# Mutating a minibinder against serine O-acetyltransferase

The target was serine O-acetyltransferase from *Bacillus*.

Target sequence: HILYKLDIPLMPRLMSEYAHSKTGIDIHPGAKIDTNFFIDHGTGIVIGQTSIIGKNVKIYQGVTLGALSIKNSNKYNQTEKQRHPTIEDDVTIYAGATILGGDTIIGRGTVIGGNVWVTKSIPSYSKVVNLPNIQIQSSRL

Starting binder sequence: SSPAEDFYYMARIFAIVMIQARSGGASPAETQRRIEEAERFLDRAERTVGDDPEALFRVFLELIALIERLLQ

The predicted pose of the binder on its target:
């Protein structure tokens, strides 16, 4: 059995991996999540290591709280820093949305619509929607 | 935070994830009751169970068993 020689510092990773395998939800143990966190449908959620999530946040399937590929490899900036977004209280994030970056703050009470791509902070009490422009090409001609 | 504190923090997130993702068909109230039962178990374990690896691993296994019973 893969659990035979666990060390306590490794157990949060094991829990994350177990939950991921059973649910399709991938939450890094380093994420800081406040009270009343709600998941709806859940499959495909990814929450990265330095995410900060406030109270009463609801997240739907396929949502990613991720990092931008920003490198701080210079001599003066070698300390750990937040690479994943902050989600303030009472935010709802609908299915498939991607929110990236440690400087990205989703303001209190904001609703993030489905399949949107967010890399900049959003003011409190906003509604972010994706208005896609689709092309329909019929093959029956 | 200590390793045991990290364990219980993640165990609470683990319970929320497992129960909310797998309570399809249950009412919001029933789902919340399941979460509260898991949290009560973890609160009790944190106060009464030792911090050694074997004890915490048993808590994790008991948590899994509890969650499976709640989802039936």
């Amino acid at each position: 059995h893969i659990l035979y020689k666990l060390d306590i510092p490794l157990m949060p990773r094991l829990m994350s991996e177990y939950a991921h395998s059973k649910t399709g939800i991938d939450i890094h143990p380093g994420a800081k999540i406040d009270t009343n966190f709600f998941i709806d449908h859940g499959t495909g959620i990814v929450i990265g290591q330095t995410s900060i999530i406030g109270k009463n946040v609801k997240i739907y399937q396929g949502v990613t709280l991720g990092a931008l590929s920003i490198k701080n490899s210079n001599k003066y900036n070698q300390t750990e820093k937040q690479r994943h977004p902050t989600i303030e209280d009472d935010v709802t994030i609908y299915a498939g949305a991607t929110i990236l970056g440690g400087d990205t703050i989703i303001g209190r009470g904001t609703v993030i619509g489905g399949n949107v791509w967010v890399t900049k902070s959003i003011p409190s009490y906003s509604k972010v929607v994706n208005l896609p422009n689709i092309q329909i090409q019929s093959s029956r001609l | 935070s200590s390793p045991a504190e990290d364990f219980y923090y993640m165990a609470r997130i683990f319970a929320i994830v497992m129960i909310q993702a797998r309570s399809g068909g249950a009412s919001p109230a029933e789902t919340q009751r399941r979460i509260e039962e898991a949290e009560r178990f973890l609160d009790r374990a944190e106060r009464t169970v030792g911090d050694d690896p074997e004890a915490l691993f048993r808590v994790f296994l008991e948590l899994i068993a509890l969650i499976e019973r709640l989802l039936q």

Every structure and every effect on binding described here was computed, not measured.

## Trial 1: Asp6→Lys and Ile64→Met

Together, Asp6→Lys and Ile64→Met greatly reduced predicted binding. In binder helix 1, lysine only grazed target Pro12, as aspartate had. In helix 3, methionine kept isoleucine's contact with target Tyr18, but neighbouring binder Phe60 lost its packing against target Leu14 and Tyr18. Neither mutation could be blamed alone. The starting design remained the template, the best design so far and the basis for the next trial.

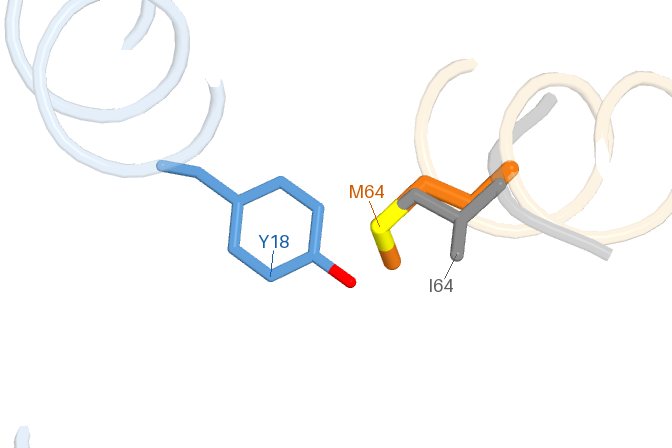
Ile64→Met beside target Tyr18, with the old side chain in gray, the new one in orange and the target in blue. Dashes in these pictures mark polar contacts in a single prediction; some don't hold up in repeat predictions, and the text doesn't count them.

## Trial 2: Tyr9→His

Predicted affinity increased with Tyr9→His in helix 1. Tyrosine had hydrogen-bonded to the backbone of target Ala31 and Ile33. Histidine kept the Ala31 bond and lay against target Lys32 and Ile33, so the smaller polar ring may have fitted this loop more closely. His9 entered the template.

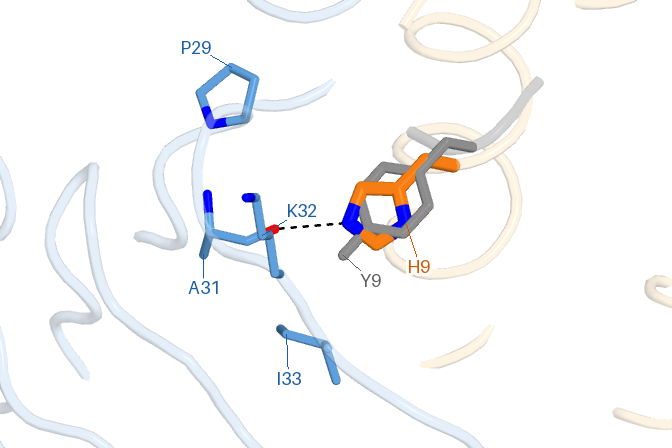
Tyr9→His with target Pro29, Ala31, Lys32 and Ile33.

## Trial 3: Ile16→Ala

Ile16→Ala in helix 1 reduced predicted binding. Isoleucine had brushed target Phe37, whereas alanine made no lasting contact. Next to it, binder Val17 traded target Thr23 for Ile39. Even a peripheral side chain may have helped to seat the helix, and Ile16 was kept.

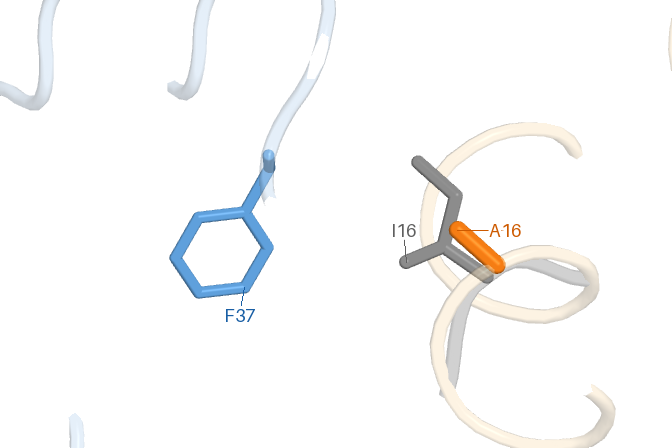
Ile16→Ala beside target Phe37.

## Trial 4: Ile13→Asn

With Ile13→Asn, predicted affinity decreased sharply. This helix 1 isoleucine had nestled against target Ile27 and Ile33. Asparagine kept the Ile33 contact and hydrogen-bonded to the backbone of target Ala31, but lost Ile27. The new bond apparently could not repay the cost of placing an amide in a hydrophobic site, and the mutation was dropped.

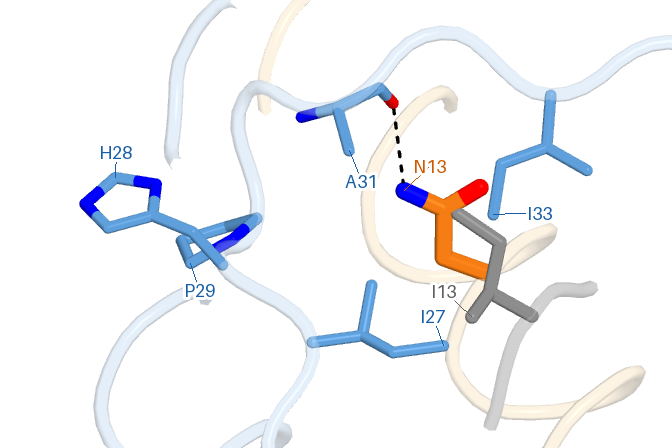
Ile13→Asn among target Ile27, Pro29, Ala31 and Ile33.

## Trial 5: Ile16→Val

Ile16→Val left predicted binding essentially unchanged. Valine rested against target Phe37, which isoleucine had only skimmed, and binder Val17 gained contact with target Ile39. A smaller branched side chain seemed sufficient where alanine had fallen short. The template retained Ile16.

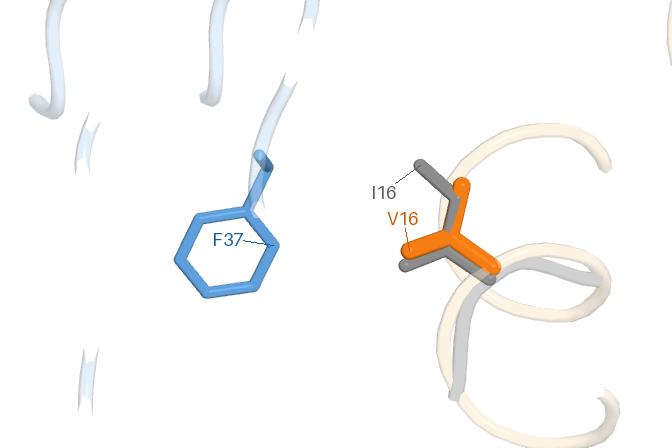
Ile16→Val beside target Phe37.

## Trial 6: Val17→Leu

Val17→Leu in helix 1 was expected to reduce affinity substantially. Valine had contacted target Thr23 and Ile25. Leucine kept Ile25 and reached target Ile27 and Ile39, but both it and binder Arg22 lost Thr23. The longer side chain may have eased the helix away from that threonine. Val17 stayed.

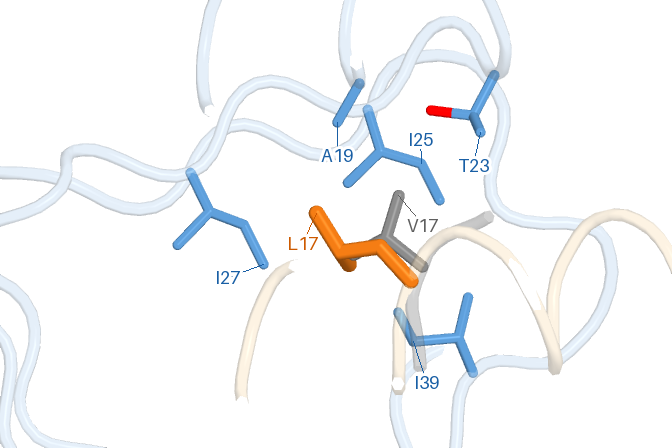
Val17→Leu among target Thr23, Ile25, Ile27 and Ile39.

## Trial 7: Ala21→Gly and Phe60→Trp

The pair Ala21→Gly and Phe60→Trp improved predicted binding. In helix 1, alanine had sat against target Thr23, while glycine made only glancing contact with Thr23, Ile25 and His41. In helix 3, the template's phenylalanine had engaged target Met15, whereas tryptophan spanned Leu14, Met15 and Tyr18. Broader coverage of this hydrophobic surface was a plausible cause, although neither mutation was tested alone. Both were carried forward.

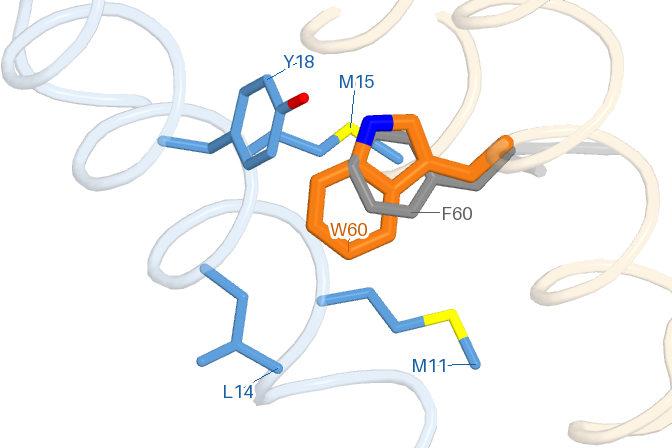
Phe60→Trp with target Met11, Leu14, Met15 and Tyr18.

## Trial 8: Phe14→Asn

Predicted binding was strongly reduced by Phe14→Asn in helix 1. The ring had covered target Met15, Tyr18 and Ala19. Asparagine held only Met15, adding a hydrogen bond to its backbone. As at binder position 13, a polar bond appeared to be a poor exchange for hydrophobic packing, so Phe14 remained.

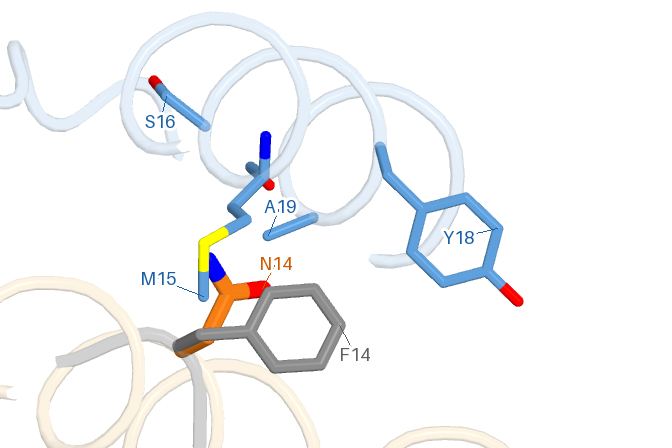
Phe14→Asn with target Met15, Ser16, Tyr18 and Ala19.

## Trial 9: Met18→Ala and Gly21→Glu

Combining Met18→Ala and Gly21→Glu in helix 1 caused a large decrease in predicted affinity. Methionine had lain across target Tyr18, Ala19 and Lys22, with glycine close to target Thr23, Ile25 and His41. The mutant could not be placed reliably on the target, so its contacts were unknown. Lost packing, a crowded glutamate or both might have been responsible. Neither mutation was kept.

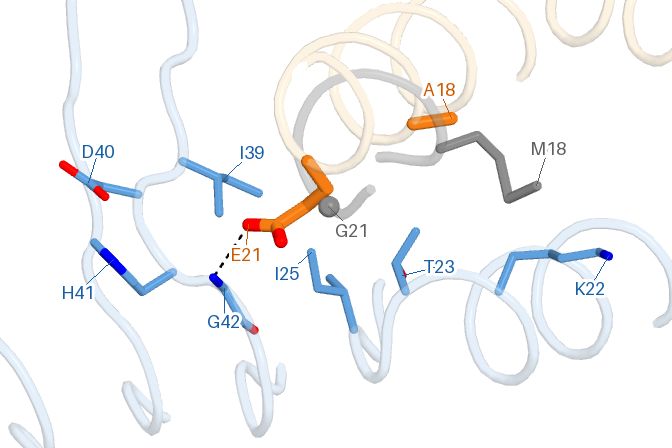
Gly21→Glu and Met18→Ala with target Lys22, Thr23, Ile25, Asp40 and His41.

## Trial 10: Met18→Asp

Met18→Asp greatly reduced predicted binding. Again, no trustworthy arrangement of the complex emerged. Aspartate might in principle pair with target Lys22, but it was probably too short and polar to replace methionine against Tyr18, Ala19 and the lysine's hydrocarbon stem. The template kept Met18.

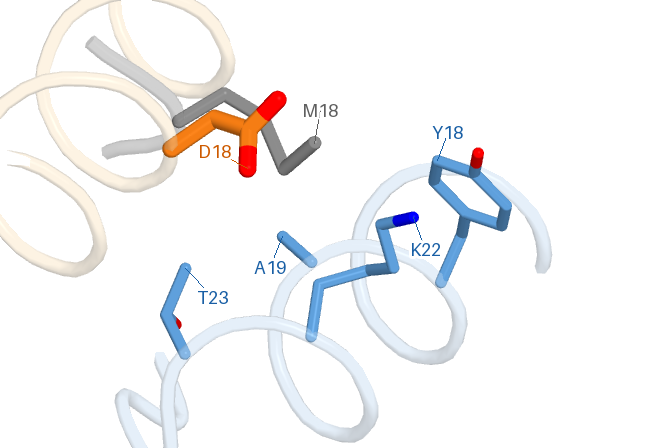
Met18→Asp with target Tyr18, Ala19, Lys22 and Thr23.

## Trial 11: Asp6→Thr

Predicted affinity decreased with Asp6→Thr. Both side chains made only marginal contact with target Pro12. Elsewhere, binder Pro3 lost target Pro9 and binder Phe57 gained target Met11. These contacts did not clearly explain the result, and Asp6 was retained.

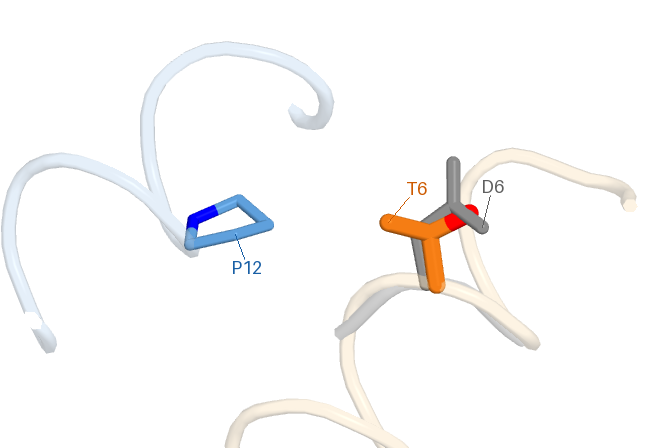
Asp6→Thr beside target Pro12.

## Trial 12: Ile13→Val and Ile16→Ala

After Ile13→Val and Ile16→Ala, predicted binding was about the same. Valine preserved the hydrophobic contacts with target Ile27 and Ile33, and alanine, like isoleucine, lightly brushed target Phe37 and Ile39. Binder His9 and Val17 gained contacts with target Lys32 and Ile39, respectively. Ile16→Ala had been unfavorable in trial 3, so its cost seemed to depend on context, perhaps on Val13 or the mutations adopted since. The template did not change.

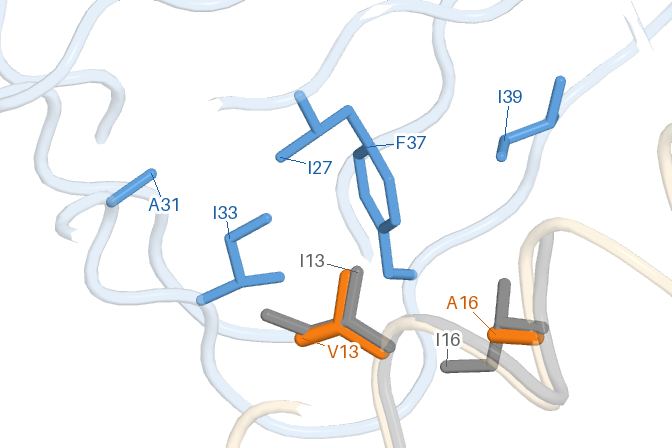
Ile13→Val and Ile16→Ala with target Ile27, Ile33, Phe37 and Ile39.

## Trial 13: Ala11→Lys

Ala11→Lys in helix 1 was expected to reduce affinity severely. Alanine's methyl group had been tucked against target Met15, while lysine found no stable partner. Despite new contacts elsewhere, binder Pro3 lost target Ile8 and Pro9, and binder Met10 lost target Ser16. A long, charged side chain probably did not fit this close hydrophobic spot, and it was discarded.

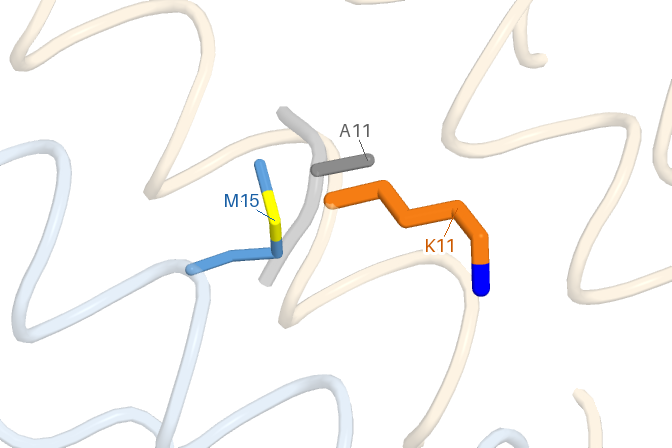
Ala11→Lys beside target Met15.

## Trial 14: Phe7→Tyr and Phe57→Met

Phe7→Tyr with Phe57→Met made no appreciable difference to predicted affinity. In helix 1, tyrosine met target Met11 and Met15 just as phenylalanine had. In helix 3, position 57 exchanged target Leu3 and Leu6 for Met11. Both sites kept hydrophobic contacts, which may explain the tolerance, although opposing effects could have cancelled. Neither mutation was adopted.

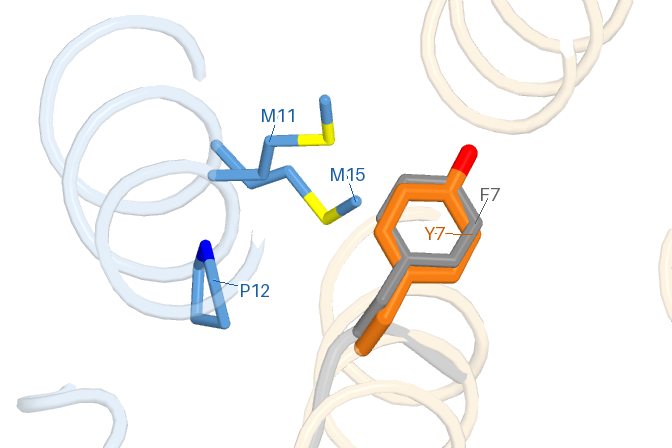
Phe7→Tyr with target Met11, Pro12 and Met15.

## Trial 15: Pro53→Ser

Predicted binding was effectively unchanged by Pro53→Ser in helix 3. Serine maintained proline's contact with target Ile8 and added a hydrogen bond to the backbone of target Leu6. That bond may simply have replaced one to water. Pro53 stayed in the template.

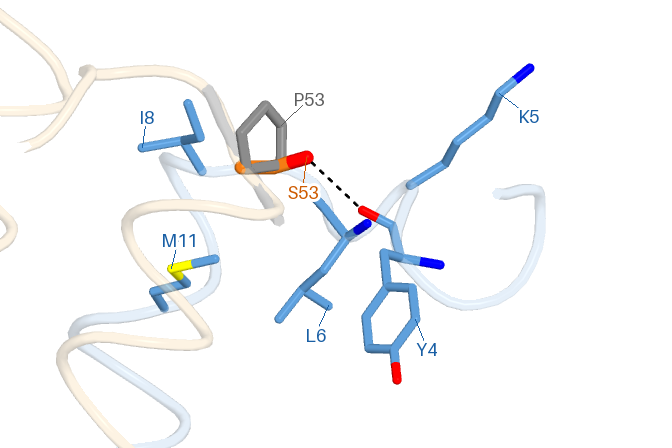
Pro53→Ser with target Tyr4, Lys5, Leu6 and Ile8.

## Trial 16: Phe7→Asp

Phe7→Asp produced a steep decrease in predicted affinity. Aspartate gave up the ring's packing against target Met11 and Met15 and merely grazed Pro12. The binder shifted: its Arg12 bonded to the backbone of target Ile33 and Asp34, while its Pro3 lost target Ile8 and Pro9 and its Met10 lost target Met15. Given the earlier tolerance of tyrosine, a ring here seemed to anchor the start of helix 1. Phe7 was kept.

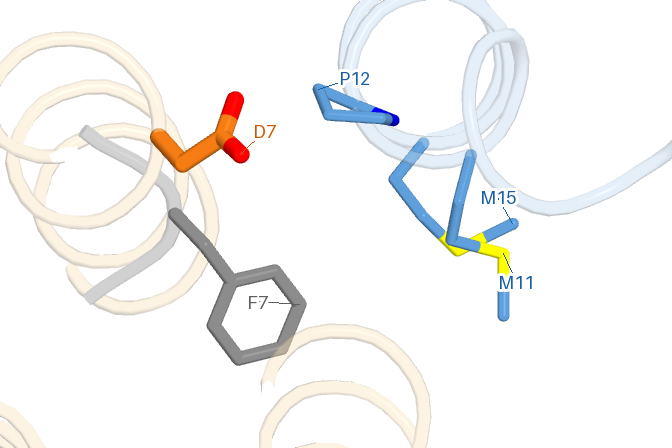
Phe7→Asp with target Met11, Pro12 and Met15.

## Trial 17: Met10→Phe

Met10→Phe in helix 1 was expected to enhance affinity. Phenylalanine contacted the same target residues as methionine: Pro12, Met15, Ser16 and Pro29. Meanwhile, binder His9 and Gln20 lost their hydrogen bonds to the backbone of target Ala31 and Phe37, respectively. The contacts alone did not explain the gain, but a larger, more rigid side chain may have filled the site better. Phe10 joined the template.

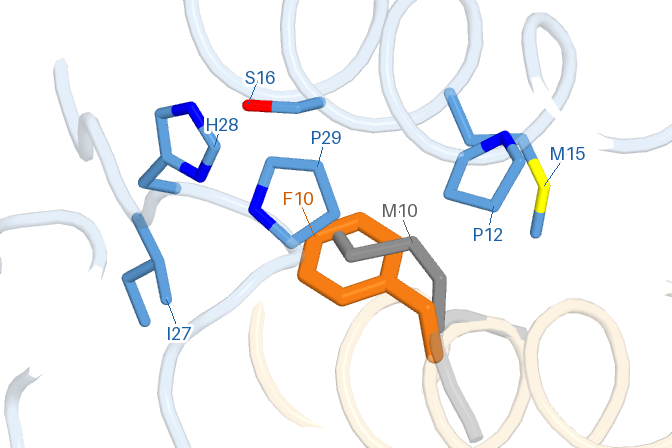
Met10→Phe among target Pro12, Met15, Ser16 and Pro29.

## The final design

The best design carried Tyr9→His, Met10→Phe, Ala21→Gly and Phe60→Trp. Its predicted binding was greatly improved over the start, and its interface was modelled with confidence.

Final binder sequence: SSPAEDFYHFARIFAIVMIQGRSGGASPAETQRRIEEAERFLDRAERTVGDDPEALFRVWLELIALIERLLQ

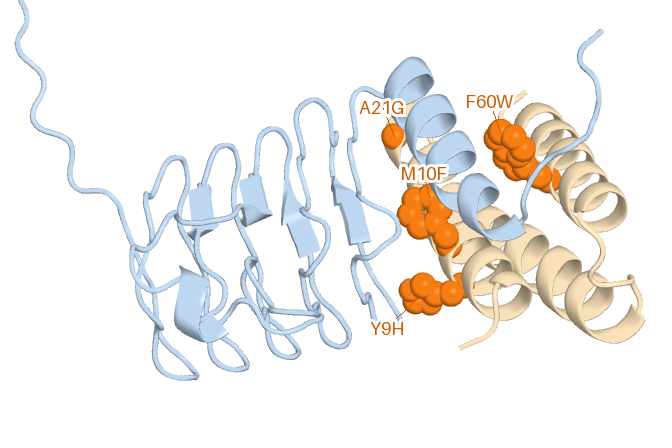
The whole final complex, with the target in pale blue, the binder in pale orange and the side chains that differ from the start as orange spheres.

## What this target wanted from a binder

The predictions favored a largely hydrophobic face formed by binder helices 1 and 3. Aromatic side chains at binder positions 7, 10, 14 and 60 surrounded target Met15, with a small alanine at 11. Binder Met18 extended the packing to target Tyr18, Ala19 and Lys22, and binder Gln20 hydrogen-bonded to the target strand at Ile39.

Branched hydrophobic residues suited the target's isoleucine-rich loop: isoleucine at binder position 13, where valine was tolerated in a double mutant, and valine rather than leucine at 17. Histidine was preferred to tyrosine at 9, and aspartate to threonine at 6. Gly21 and Trp60 were supported only as a pair, while positions 16, 53 and 57 allowed some variation.

The predictions argued against asparagine at binder positions 13 and 14, aspartate at 7 and 18, and lysine at 11. On this surface, they favored keeping well-fitted hydrophobic packing over trading it for a charge or a new hydrogen bond.